Reading the interface of a minibinder against Lsr2

The starting design is a 63-residue minibinder with two helices and a strand, modelled against the Lsr2 protein from Pseudonocardiaceae.

Target: MAFTMEFTSTVHGVTYALTASPTSLELLGAAENGDIVAEGTIKLPPGGATEAAGLVRQALATIAIFEGKARPRVANSHARWTPDDDASLREDWLAQPSSTPATTSIRELAKSRGRSPAAIRARLGRIGCDPDVAGRLLTPETAELLGRDAIAGASVSQQSK

Starting design: MKITEEEKAAFQKAAKLLMLEFLEDEGIDADGFSVRLSFDDDADAEEFRKAMRRAVREFRRRR

Predicted starting complex, target first:
Amino acid sequence: MAFTMEFTSTVHGVTYALTASPTSLELLGAAENGDIVAEGTIKLPPGGATEAAGLVRQALATIAIFEGKARPRVANSHARWTPDDDASLREDWLAQPSSTPATTSIRELAKSRGRSPAAIRARLGRIGCDPDVAGRLLTPETAELLGRDAIAGASVSQQSK
Amino acid sequence: MKITEEEKAAFQKAAKLLMLEFLEDEGIDADGFSVRLSFDDDADAEEFRKAMRRAVREFRRRR
Repeated sequence: MAFTMEFTSTVHGVTYALTASPTSLELLGAAENGDIVAEGTIKLPPGGATEAAGLVRQALATIAIFEGKARPRVANSHARWTPDDDASLREDWLAQPSSTPATTSIRELAKSRGRSPAAIRARLGRIGCDPDVAGRLLTPETAELLGRDAIAGASVSQQSK
Repeated sequence: MKITEEEKAAFQKAAKLLMLEFLEDEGIDADGFSVRLSFDDDADAEEFRKAMRRAVREFRRRR
């Protein structure tokens, strides 16, 4: 199993870049001014990622508690999404012109629905839409990898949000 | 069996969307999230597809 995943995201003004393979994780975090404010490397034996992930997560959570910055577990991490909400979101997404940047469409949908852009992005994927291309459904291959949710609204008709 | 560009794109999209679900569930307010996958020449598409399906089931089972 020979692959590398590169993740990039910005959280609270710090741009994180992670490069992960089955046997290693490299992390860099840069502030807006370019200063490196986070860095590290983890080398893993084959199959060691599961245990290491648990240990690292617990260690960082403990540090945050000691510093008085513990973030409570978001027990209600998803606002309630009704099947009508999902159907409406899917309809609005499919009406978006493909020439519109997806980030623009997501921002508008978030504003009109009182949700964060992150919540809209995550929900679009759950209901079978491609949040990277305005108006587009997931390809059948991607939908199958994610458990068939893209093909019909049936899996999003559950009372979950 | 080499991983085609279409398969790679599907794997990347699936990995990204799974991570977006994780970030939302954890309440992490990330801006500009992206995922890129790179495979060695001998990577097996069916093996990776099975692993991805397993990961999706496991992640969502926590819910």

The binder's strand pairs with the target's strand around Thr4 to Thr10. Its helices gather around the target's Leu145 and Leu146, and the first helix also forms salt bridges to the target's Arg126, Asp130 and Asp132. All structures and outcomes here are computed, with nothing measured in a laboratory. Each design alters the best design so far, and residues belong to the binder unless identified as the target's.

What happens with tryptophan in place of Met19, arginine in place of Glu26, phenylalanine in place of Leu37 and methionine in place of Arg63?

Result: The design is predicted to bind worse. It has no reliable placement, so new contacts cannot be read. Leu37 had rested against the target's Met5, and Glu26 lay near several target arginines, which might repel another arginine.

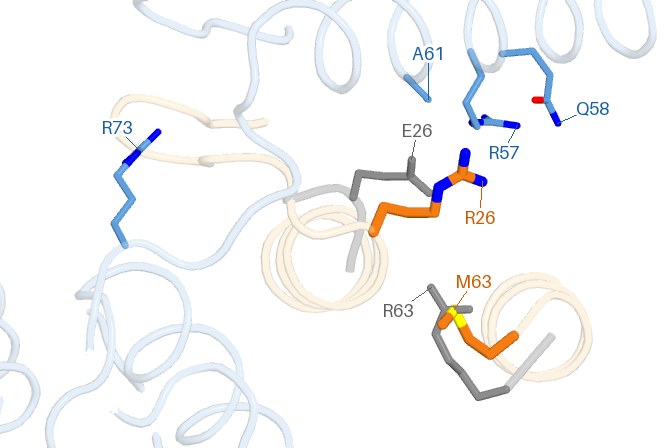
Arginine replaces Glu26 and methionine replaces Arg63, shown with the target's Arg57, Gln58, Ala61 and Arg73; in close-ups, old side chains are gray, new ones orange and target residues blue. The close-ups each come from a single predicted structure, whose polar contacts are dashed; only those that persist from model to model count as bonds in the text.

How does the binder fare with tyrosine in place of Lys16, glutamate in place of Asp25 and histidine in place of Asp44?

Result: The modelled interaction gets weaker, and its geometry is uncertain. Lys16 and Asp25 had formed salt bridges with the target's Asp132 and Arg126, respectively. Glutamate keeps its predecessor's charge, whereas tyrosine cannot supply lysine's.

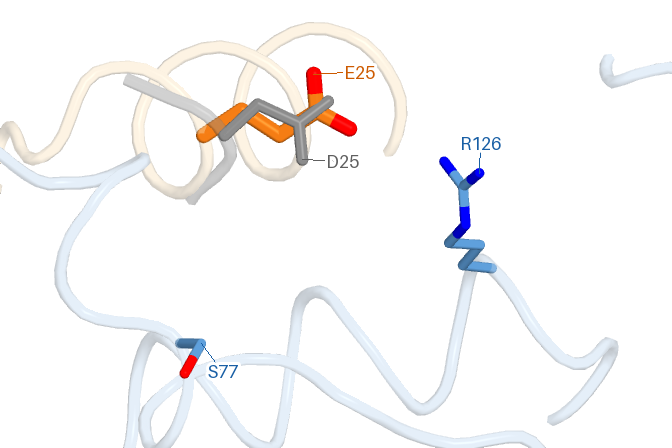
Glutamate replaces Asp25 near the target's Ser77 and Arg126.

What follows from arginine in place of Lys13, leucine in place of Glu26, threonine in place of Gly32 and proline in place of Leu37?

Result: Predicted binding is far worse, with no dependable arrangement to inspect. Lys13 had bridged the target's Asp130 and Asp132. Arginine is also positive but may fit differently, and proline could disturb the strand.

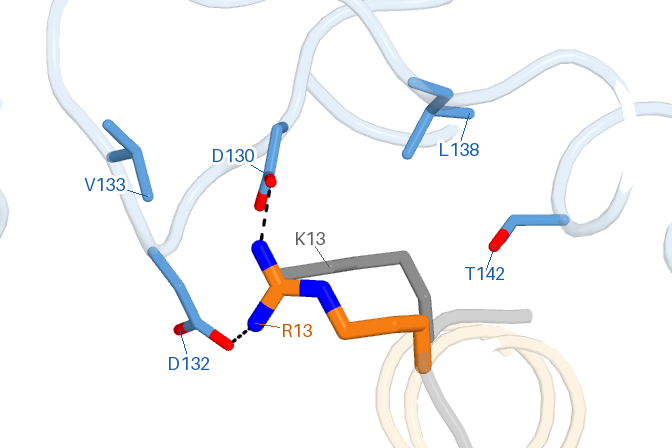
Arginine replaces Lys13 near the target's Asp130, Asp132, Val133, Leu138 and Thr142.

What about leucine in place of Lys13, serine in place of Glu24 and alanine in place of Asp25?

Result: This design is predicted to bind worse. Leu13 still meets the target's Thr142 but cannot form lysine's salt bridges. Ser24 only grazes the target's Ala119 and Ala122, where glutamate had rested, and Ala25 gives up the bridge to the target's Arg126. These losses plausibly add up.

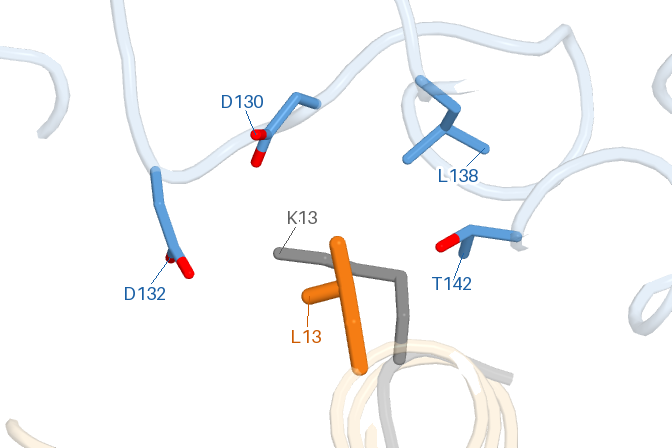
Leucine replaces Lys13 near the target's Asp130, Asp132, Leu138 and Thr142.

What comes of asparagine in place of Lys13, methionine in place of Glu24, leucine in place of Asp25 and glutamine in place of Ser38?

Result: The modelled interaction gets much weaker, and the binder finds no convincing position. The same three charges are removed, while Ser38, whose backbone paired with the target's Thr4, also changes. The starting design remains the best design so far.

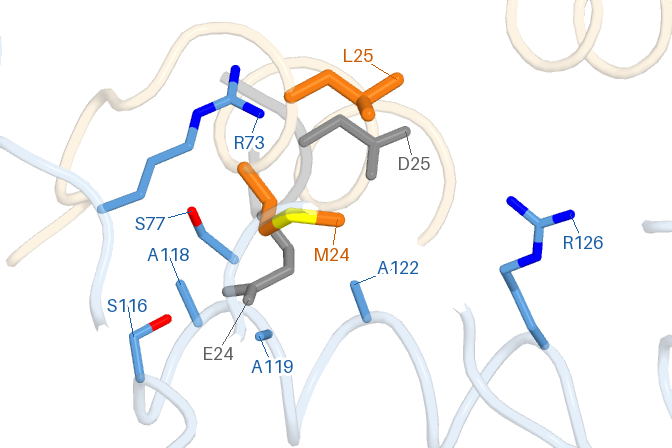
Methionine replaces Glu24 and leucine replaces Asp25, shown with target residues including Ala119, Ala122 and Arg126.

What is the effect of lysine in place of Glu6, glutamate in place of Asp25, threonine in place of Gly32 and aspartate in place of Arg62?

Result: The design is predicted to bind far better and becomes the best design so far, with all four mutations carried forward. Glu6 had no lasting contact, but Lys6 forms a salt bridge with the target's Glu141, an acid also close to the binder's Glu7. Thr32 hydrogen-bonds to the target's Ser9 and Thr10, which glycine only brushed. Glu25 loses the bridge to the target's Arg126, and position 62 stays out of contact. The new bonds could explain the gain, though none is tested alone.

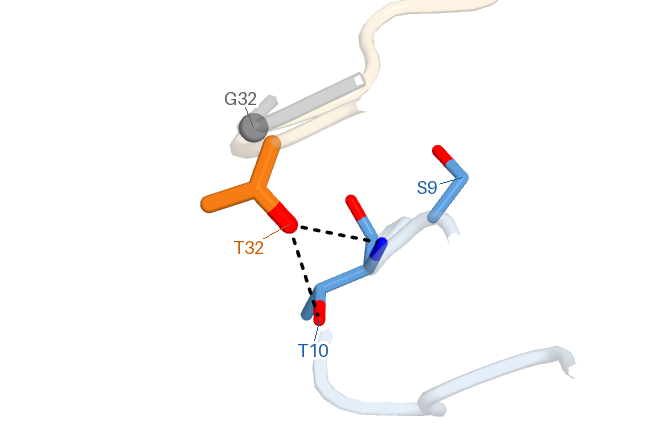
Threonine replaces Gly32 beside the target's Ser9 and Thr10.

How does this design respond to leucine in place of Glu21, alanine in place of Ser38 and lysine in place of Arg53?

Result: It is predicted to bind far worse. Leu21 touches the target's Ala122 and Arg126 but loses glutamate's salt bridge to that arginine, a likely cost now that position 25 no longer supplies one. Ala38 preserves the backbone pairing, and Lys53 gains a bridge to the target's Glu144, evidently without making up the loss.

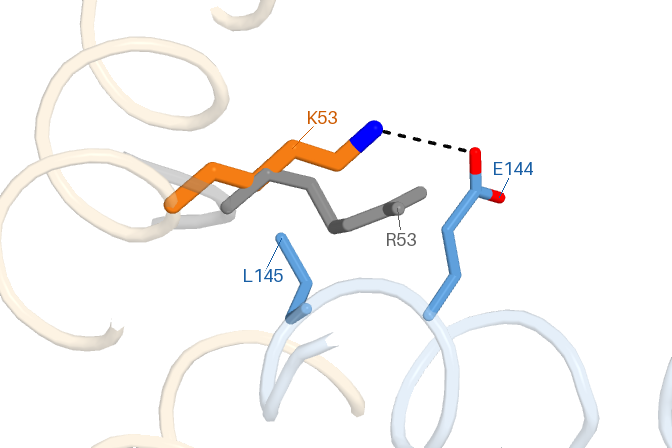
Lysine replaces Arg53 beside the target's Glu144 and Leu145.

What happens with isoleucine in place of Glu26, isoleucine in place of Val35 and glutamine in place of Arg36?

Result: The modelled interaction weakens. Ile26 trades a backbone hydrogen bond to the target's Arg71 for contact with the target's Leu60. Ile35 and Gln36 retain the old contacts with the target's Phe7 and Glu6, respectively, so the cause is unclear.

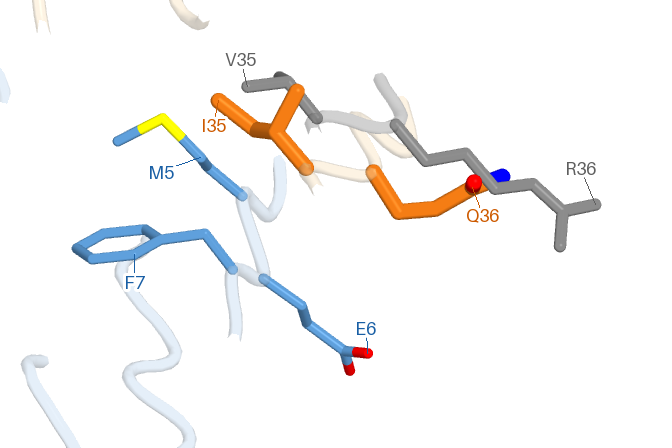
Glutamine replaces Arg36 and isoleucine replaces Val35 along the target's Met5, Glu6 and Phe7.

Where do aspartate in place of Glu24, leucine in place of Phe33 and lysine in place of Arg36 lead?

Result: Predicted binding is better, and all three mutations are kept in the new best design so far. Asp24 lies against the target's Ala118, Ala119 and Ala122, as glutamate did. Lys36 maintains backbone pairing with the target's Glu6, while Leu33 loses phenylalanine's close contact with the target's Phe7 and Ser9. The contacts do not explain the improvement.

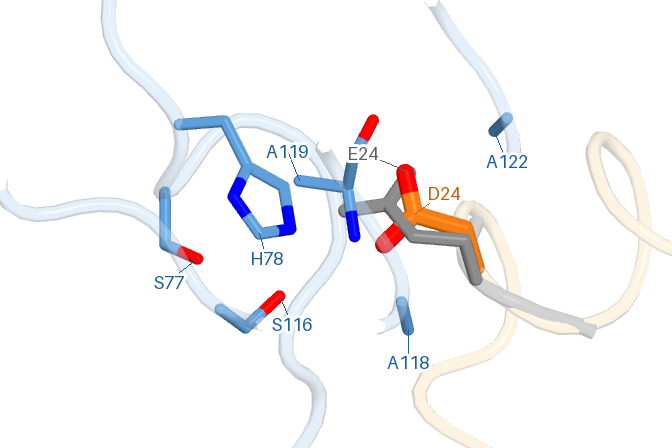
Aspartate replaces Glu24 near target residues including Ser116, Ala118, Ala119 and Ala122.

What about methionine in place of Phe22, proline in place of Leu37 and arginine in place of Lys50?

Result: The modelled interaction is essentially unchanged, and the mutations are not adopted. Positions 22 and 50 remain out of contact. Pro37 largely withdraws from the target's Met5, and the binder loosens around the target's first three residues. Phe48 now reaches the target's Met5, perhaps compensating.

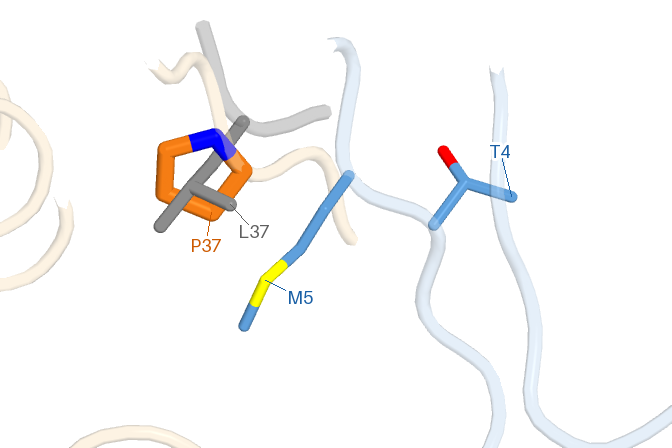
Proline replaces Leu37 beside the target's Thr4 and Met5.

How does the binder fare with valine in place of Ala14, tyrosine in place of Leu37 and glutamate in place of Ser38?

Result: It is predicted to bind worse. Tyr37 meets the target's Phe3 instead of Met5, and Glu38 loses backbone pairing with the target's Thr4. Val14 still touches the target's Leu145 and Leu146, but its bulk may shift the helix, since Lys6 and Leu17 lose contact with the target's Glu141 and Leu146, respectively.

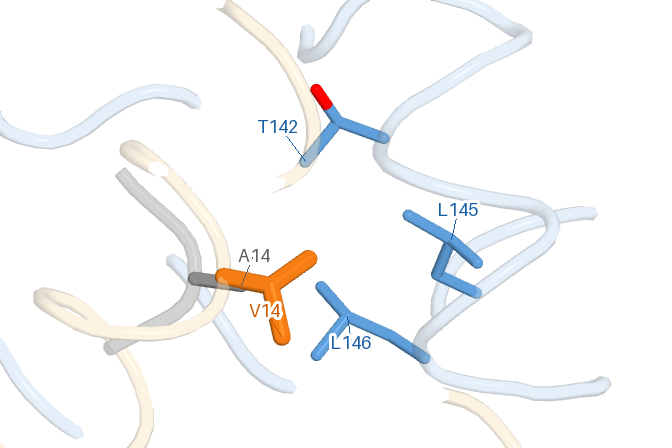
Valine replaces Ala14 near the target's Thr142, Leu145 and Leu146.

What follows from tyrosine in place of Phe11, leucine in place of Ser38 and aspartate in place of Glu47?

Result: The modelled interaction becomes far weaker. Tyr11 still meets the target's Leu145, though its hydroxyl may suit that nonpolar setting poorly. Leu38 keeps the backbone pairing and adds contact with the target's Glu6, while the shorter Asp47 loses the target's Met1. These modest changes do not readily explain so large a drop.

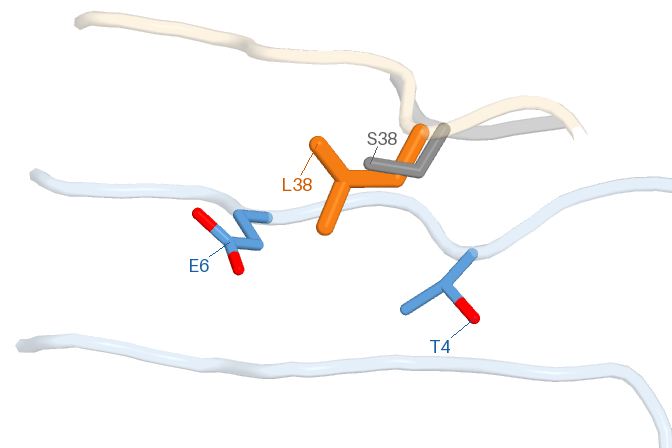
Leucine replaces Ser38 near the target's Thr4 and Glu6.

What comes of arginine in place of Lys13, glycine in place of Ala14, proline in place of Glu21 and proline in place of Asp29?

Result: The design is predicted to bind far worse and cannot be placed reliably. Glycine and proline both tend to destabilize helices, and here they replace residues that met the target's leucine pair and Arg126.

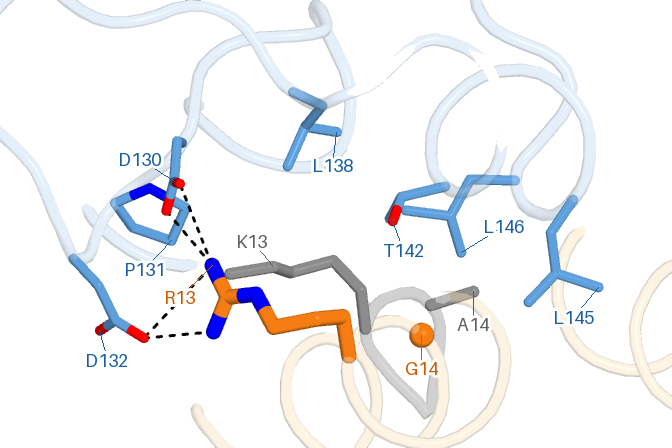
Arginine replaces Lys13 and glycine replaces Ala14 near target residues including Asp130, Asp132, Leu145 and Leu146.

What is the effect of valine in place of Glu26, lysine in place of Ala51, lysine in place of Arg60 and proline in place of Asp62?

Result: Predicted binding is worse. Lys60 keeps the hydrogen bond to the backbone of the target's Leu146, but now sits near the like charge of the target's Arg148 rather than Arg126. The other mutated positions have little or no contact before or after. Asp24 loses the target's Ala118 while other contacts form, leaving no clear explanation.

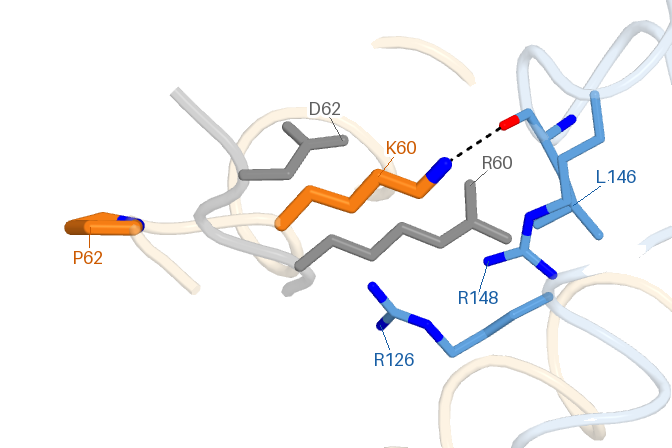
Lysine replaces Arg60 and proline replaces Asp62, shown with the target's Arg126, Leu146 and Arg148.

What happens with tyrosine in place of Phe11, aspartate in place of Lys13 and serine in place of Gly27?

Result: The modelled interaction gets far weaker, with no trustworthy geometry. Asp13 puts a negative charge where lysine had bridged the target's Asp130 and Asp132, so repulsion is plausible, although the other mutations may contribute.

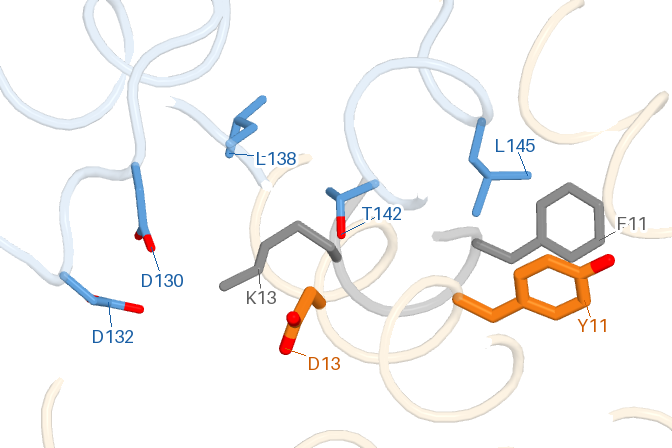
Aspartate replaces Lys13 and tyrosine replaces Phe11 near target residues including Asp130, Asp132 and Leu145.

What about threonine in place of Ile28, isoleucine in place of Leu33 and glutamine in place of Glu47?

Result: This design is predicted to bind worse. Thr28 and Gln47 retain contact with the target's Val11 and Met1, respectively, and Ile33 gains contact with the target's Phe7. Polar threonine may be a poorer partner for valine, but no lost contact accounts for the decline.

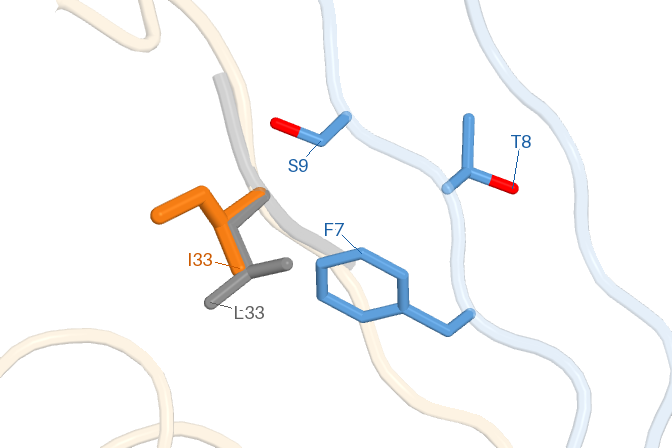
Isoleucine replaces Leu33 beside the target's Phe7, Thr8 and Ser9.

How does the binder respond to phenylalanine in place of Met19, serine in place of Asp31 and glycine in place of Thr32?

Result: Predicted binding stays about level, and the mutations are not kept. Phe19 meets the target's Phe7, as methionine did. Gly32 loses threonine's hydrogen bonds, but Ser31 keeps the backbone pairing with the target's Thr10 and adds a bond to its Ser9. Either this compensates, or Thr32 matters less than its contacts suggest.

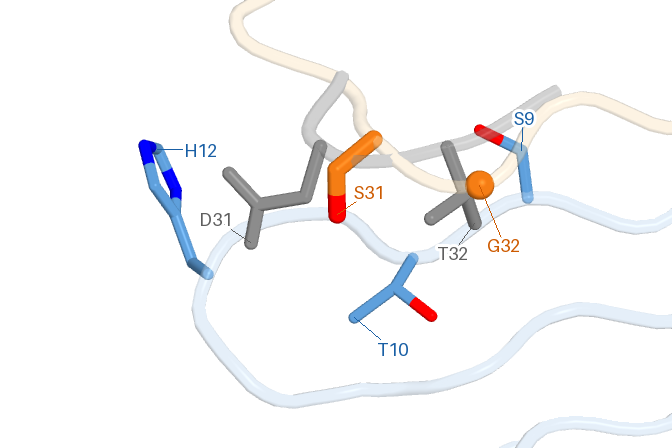
Glycine replaces Thr32 and serine replaces Asp31 near the target's Ser9, Thr10 and His12.

The best design overall carries Lys6, Asp24, Glu25, Thr32, Leu33, Lys36 and Asp62. It is predicted to bind far better than the start, with a confidently modelled interface.

Final design: MKITEKEKAAFQKAAKLLMLEFLDEEGIDADTLSVKLSFDDDADAEEFRKAMRRAVREFRRDR

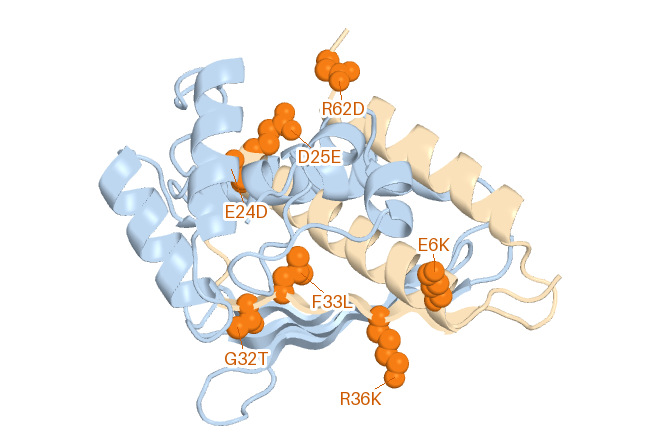
The whole final complex shows the target in pale blue and the binder in pale orange, with side chains that differ from the start as orange spheres.

The predictions favor a binder that pairs its strand with the target's Ala2 to Thr10 and covers the target's Leu145 and Leu146 with nonpolar side chains: Phe11, a small Ala14, Leu17, Met52 and Val56. Around that patch they favor complementary charges, with Lys6 facing the target's Glu141, Lys13 and Lys16 facing its Asp130 and Asp132 region, and Glu21 facing its Arg126. A short acidic residue suits position 24, while positions 32 and 37 appear more tolerant.

The predictions argue against replacing Lys13, Glu21, Glu26 or Ser38, adding a hydroxyl to Phe11, or changing the size of Ala14, since every design that does so fares worse. Because the mutations always come in groups, these preferences remain inferences about individual positions.